# Shaping a minibinder for a leucine-rich repeat protein

The starting design is a 75-residue minibinder that lays a strand and a helix against a leucine-rich repeat domain-containing protein from Triparma laevis. Nothing here has been tested in the lab: every structure and every effect on binding is a model's prediction.

Target, possibly one domain of the full protein: MAYKIVVVDIPEGVESIGKAAFMNCVSLTTVSFPKTLTSIGARSFYQCSSLDNVDLLHTNLKQLGHQAFHFCWNLKSMTIPDSLQTLEPGVFDECPKLVPSKVGFYDSNAVVAHL

Starting design: MKKLKIIEDIKKFSPKQLKVLEKKLKELKKKGYNYKKNDKMVQFNITLKKPSETRQAVPDVLIVFHEVKEVAKNQ

The site consists mostly of loops. On the binder's first strand, K5 and I7 form backbone hydrogen bonds with the target's Q85 to L87 stretch, while L4 and I6 rest their side chains against it. On the binder's second helix, L62 covers target F92 and P100, and K69 forms a salt bridge with target D93. Each mutant is built from, and compared with, the current lead, meaning the best design so far.

## 1. Positions 8 and 56

What happens with E to M at position 8 and Q to K at position 56? The mutant comes out far ahead in the prediction and becomes the current lead. Binder E8 holds a negative charge near target D93, so neutral methionine plausibly relieves a repulsion, though the two mutations are not separated. Neither new residue makes a lasting contact, and binder D9 loses its packing against target P89.

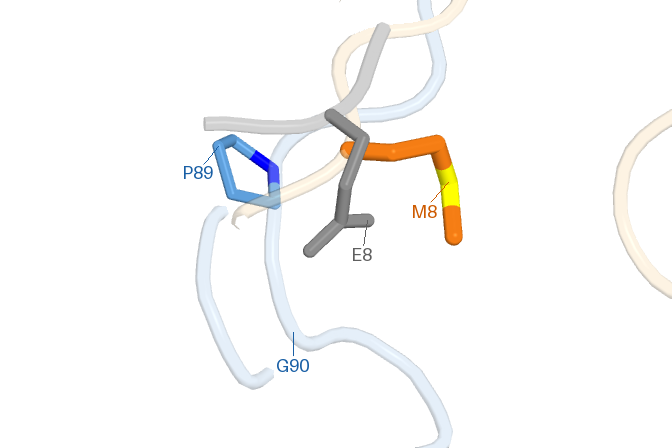
E to M at position 8 near target P89 and G90, with the old side chain gray, the new one orange and target residues blue. Dashes in these pictures mark polar contacts in a single prediction; the discussion ignores those that don't recur across predictions.

## 2. Positions 4 and 51

How about L to S at position 4 with P to R at position 51? This mutant is far less likely to bind, by the model, which cannot place it reliably. In the current lead, L4 lies against target L84 and Q85, and P51 against target D82. Arginine might suit that acid, but small, polar serine probably gives up leucine's packing.

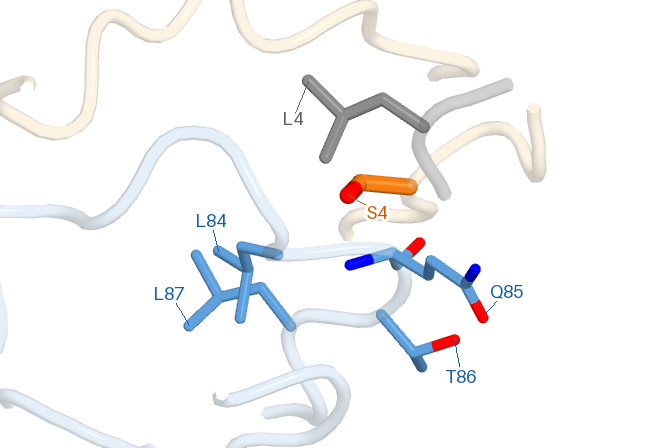
L to S at position 4, laid onto the current lead's pose beside target L84 to L87.

## 3. Positions 2 and 69

What follows from K to Y at position 2 and K to H at position 69? The prediction puts the pair far behind, with no dependable pose. Binder K2 hydrogen-bonds to the backbone of target D82 and L84, and binder K69 pairs with target D93. Histidine, shorter and mostly uncharged, is unlikely to keep that salt bridge.

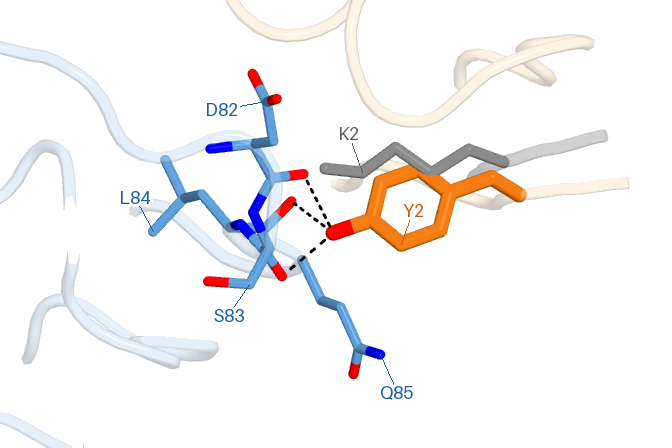
K to Y at position 2, with target D82 to Q85.

## 4. Positions 7 and 54

Where do I to Y at position 7 and T to K at position 54 take us? Binding becomes much less likely, by the model, and the placement is uncertain. Binder I7 bonds to the backbone of target L87 and leans on P89, while binder T54 grazes the target around D82. Both replacements are larger and may crowd the interface.

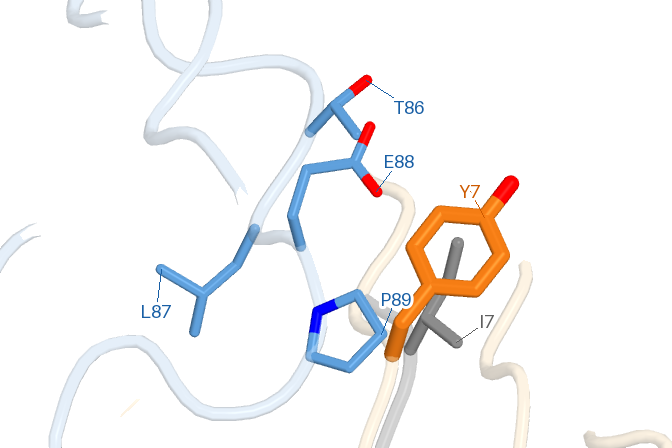
I to Y at position 7, with target T86 to P89.

## 5. Positions 4 and 55

What would you expect of L to K at position 4 and R to M at position 55? They come out far behind in the prediction, without a settled pose. A charge replaces the leucine lying against target L84 and Q85, and methionine cannot make binder R55's salt bridge to target D82. Either change could be responsible.

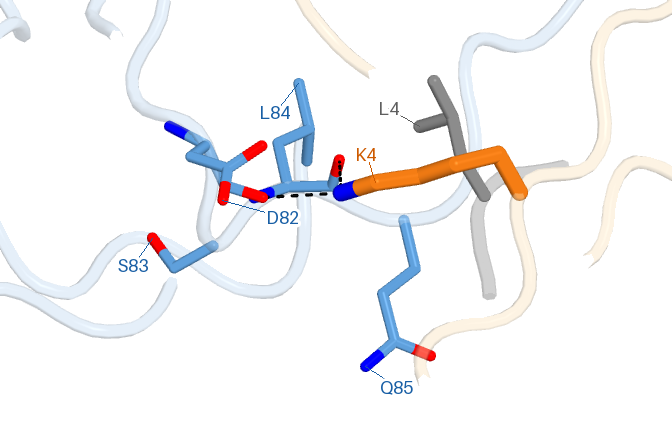
L to K at position 4, with target D82 to Q85.

## 6. Positions 3 and 62

How does K to W at position 3 fare alongside L to I at position 62? The model finds binding far less likely and offers no trustworthy arrangement. Binder K3 only brushes target L84 and Q85, whereas binder L62 nestles against hydrophobic F92 and V103 on the target. Isoleucine branches closer to the backbone and may fit that patch poorly, though the bulky tryptophan could also matter.

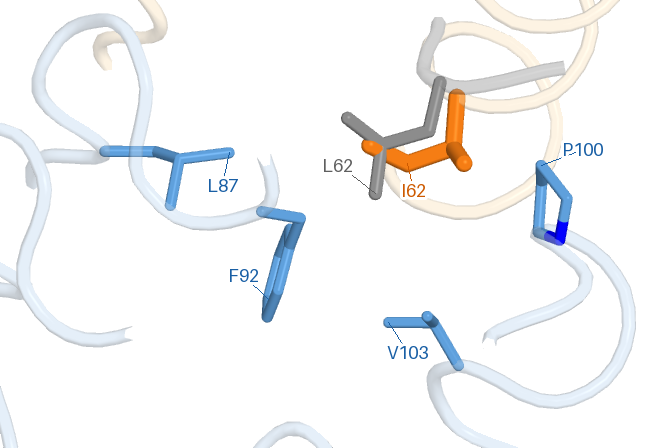
L to I at position 62, laid onto the current lead's pose among target L87, F92, P100 and V103.

## 7. Positions 2 and 5

What if K to Y at position 2 comes with K to R at position 5? This mutant lands far behind in the prediction, its pose unresolved. Arginine keeps the charge and could in principle keep binder K5's backbone bonds to target Q85 and L87. Suspicion therefore falls on the tyrosine, shared with mutant 3, although it is never tried alone.

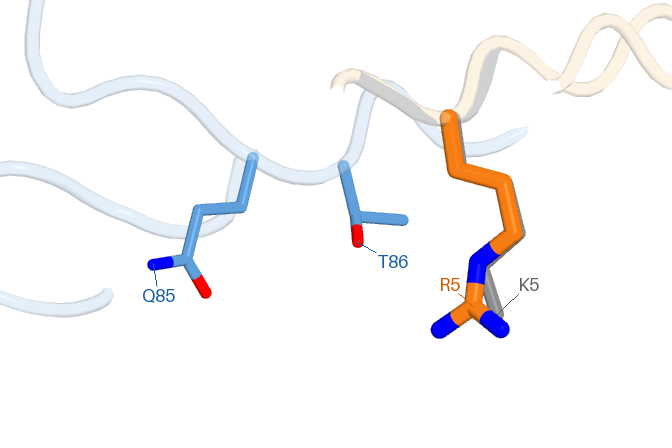
K to R at position 5, with target Q85 and T86.

## 8. Positions 16 and 40

And K to L at position 16 with K to E at position 40? The mutant is more likely to bind, by the model, and both mutations join the current lead. Position 16 is in the binder's first helix and position 40 in a loop. Neither keeps contact with the target before or after, so the contacts do not explain the gain.

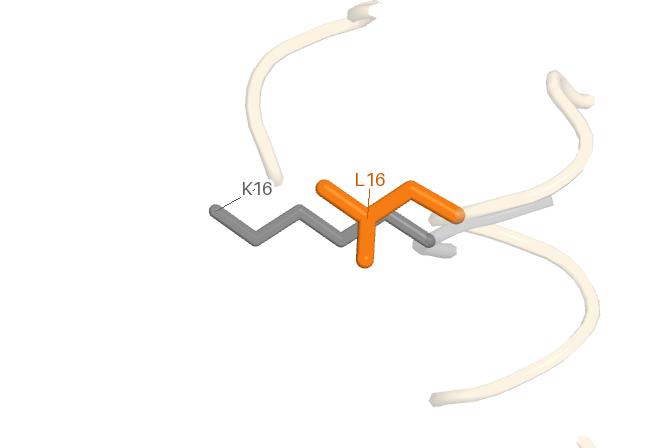
K to L at position 16, with no target residue near enough to draw.

## 9. Positions 6 and 69

What do I to L at position 6 and K to Y at position 69 do? They leave the design far behind in the prediction, with no clear seat on the target. Binder I6 rests against target L87, and leucine would reshape that contact. Tyrosine removes the positive charge facing target D93, a plausible cost here as with histidine earlier.

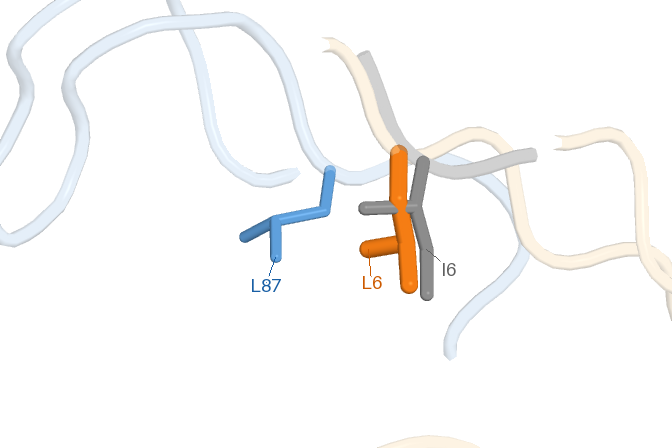
I to L at position 6, laid onto the current lead's pose beside target L87.

## 10. Positions 3 and 7

Which way do K to E at position 3 and I to K at position 7 move things? By the model, the mutant is far less likely to bind. Yet binder K7 keeps the backbone bond to target L87 and the packing against E88 and P89, even adding a salt bridge to E88. Binder E3 still skims target Q85, losing only a faint touch on L84. These contacts leave the drop unexplained.

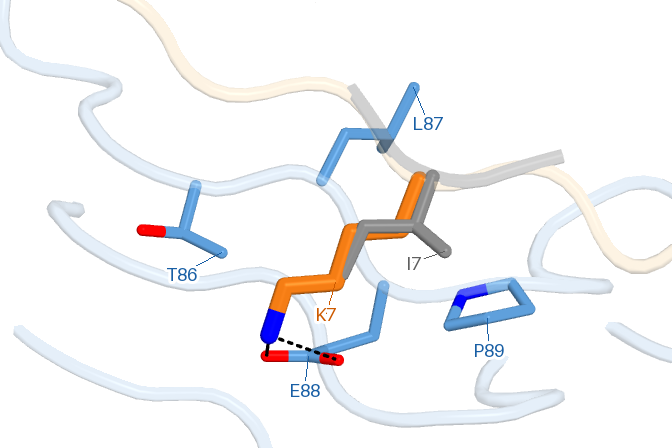
I to K at position 7, with target T86 to P89.

## 11. Positions 9 and 65

What comes of D to N at position 9 and F to Y at position 65? The result is far behind in the prediction. Binder position 9 loses a slight contact with target P89. Unlike the phenylalanine, binder Y65 reaches target P89 and G90 and hydrogen-bonds to D93. But the pose shifts: binder I6 slides from target L87 to P89, binder I7 moves from target P89 to T86, and binder K2 loses its bond to target L84. The new contacts may come at the expense of the strand's fit.

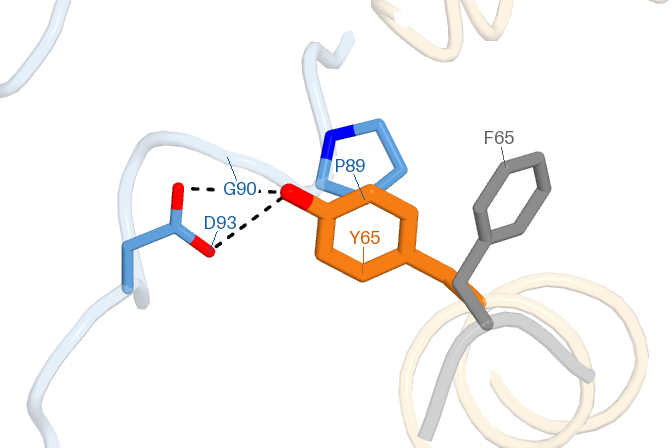
F to Y at position 65, with target P89, G90 and D93.

## 12. Positions 55 and 66

How do R to Y at position 55 and H to Y at position 66 play out? The model rates binding much less likely and cannot settle on a pose. Binder R55 pairs with target D82 and lies against G104, while binder H66 meets target P100. Broad aromatic rings may be hard to accommodate along this face of the helix.

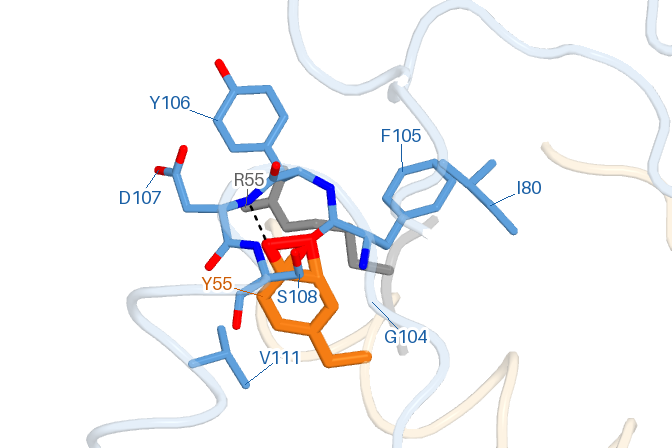
R to Y at position 55, with target I80, G104 to S108 and V111.

## 13. Positions 4 and 55

What about L to I at position 4 with R to Q at position 55? In the prediction this mutant falls far behind, and its placement is unreliable. Isoleucine stays hydrophobic but presents a different shape to target L84 and Q85, while glutamine drops the charge facing target D82. Their effects cannot be told apart.

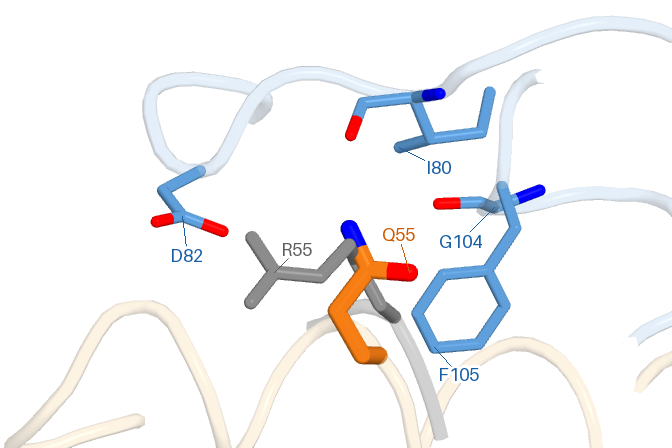
R to Q at position 55, laid onto the current lead's pose near target I80, D82, G104 and F105.

## 14. Positions 3 and 51

Where would you place K to L at position 3 with P to E at position 51? It is far less likely to bind, by the model, and has no convincing pose. Binder K3 makes only glancing contact with target L84 and Q85. Binder P51 sits against target D82, so glutamate there may introduce repulsion.

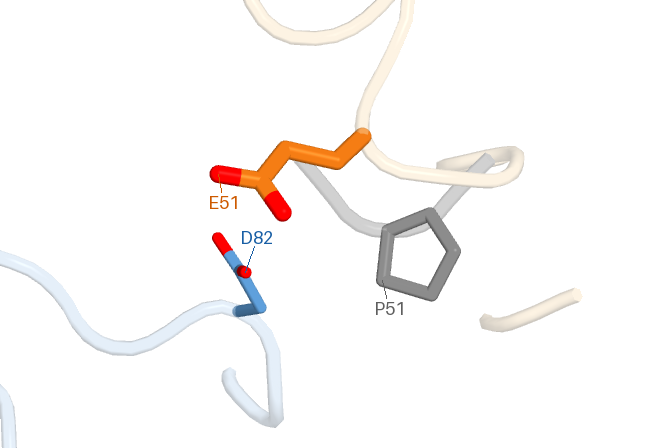
P to E at position 51, laid onto the current lead's pose beside target D82.

## 15. Positions 7 and 55

What is the effect of I to E at position 7 and R to S at position 55? The pair comes out far behind in the prediction, with its position on the target in doubt. Glutamate replaces a side chain that lies against target E88 and P89, and may be repelled by E88. Serine gives up the salt bridge to target D82 and offers little packing surface.

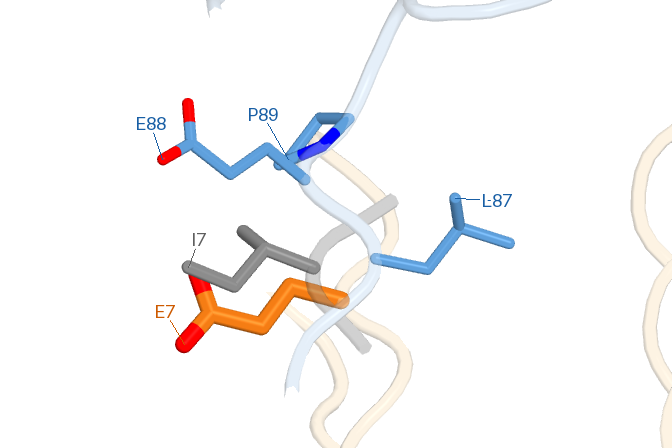
I to E at position 7, with target L87, E88 and P89.

## 16. Positions 6 and 62

How does the design respond to I to F at position 6 and L to Q at position 62? It becomes far less likely to bind, by the model, and no firm pose emerges. Phenylalanine may be too bulky against target L87, and polar glutamine seems a poor partner for target F92 and V103.

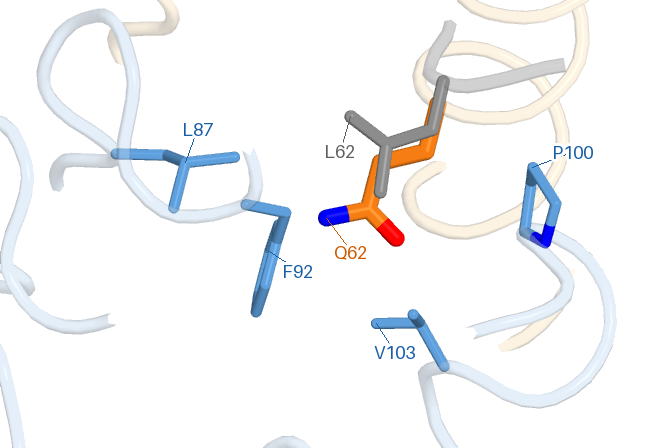
L to Q at position 62, laid onto the current lead's pose among target L87, F92, P100 and V103.

## 17. Positions 55 and 59

What happens with R to P at position 55 and P to H at position 59? The mutant comes out ahead in the prediction and becomes the current lead. Binder P55 gives up the salt bridge to target D82 but lies against I80 and G104. Where binder P59 only grazes target P100 and V103, H59 hydrogen-bonds to their backbones and rests on P100. Binder T54 takes over from P51 against target D82, and binder K5 stops leaning on target T86. The new contacts plausibly outweigh those lost, though neither mutation can be credited alone.

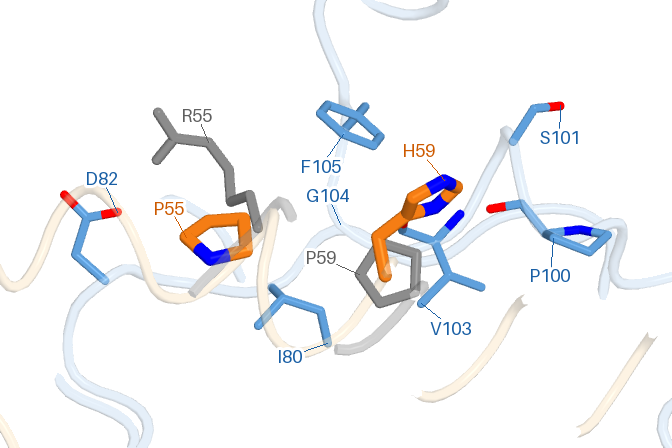
R to P at position 55 and P to H at position 59, with target residues including I80, D82, P100, V103 and G104.

## What the target asks of a binder

Mutant 17 is the best design overall, far ahead of the start in the prediction and with a confidently modelled interface. It carries M8, L16, E40, P55, K56 and H59.

Final design: MKKLKIIMDIKKFSPLQLKVLEKKLKELKKKGYNYKKNDEMVQFNITLKKPSETPKAVHDVLIVFHEVKEVAKNQ

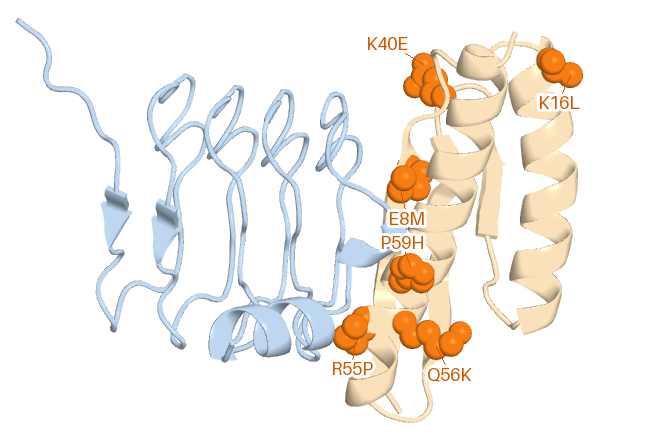
The final complex, with the target pale blue, the binder pale orange and side chains that differ from the start as orange spheres.

Because the mutations come in pairs, preferences at single positions are inferences. The predictions favor a binder strand whose positions 5 and 7 pair with the backbone of target Q85 and L87, supported by hydrogen bonds from lysine at 2 and packing from leucine at 4 and isoleucine at 6 and 7.

On the binder's helix, they favor proline at 55 against target I80 and G104, together with histidine at 59 bonding to the backbone of target P100 and V103. They also favor keeping leucine at 62 over target F92 and V103, and lysine at 69 opposite target D93.

They argue against adding acids near target D82, E88 or D93, and against polar or reshaped side chains at the binder's hydrophobic positions 4, 6, 7 and 62. An extra salt bridge or hydrogen bond is no guarantee of better predicted binding, especially if the strand shifts as it forms.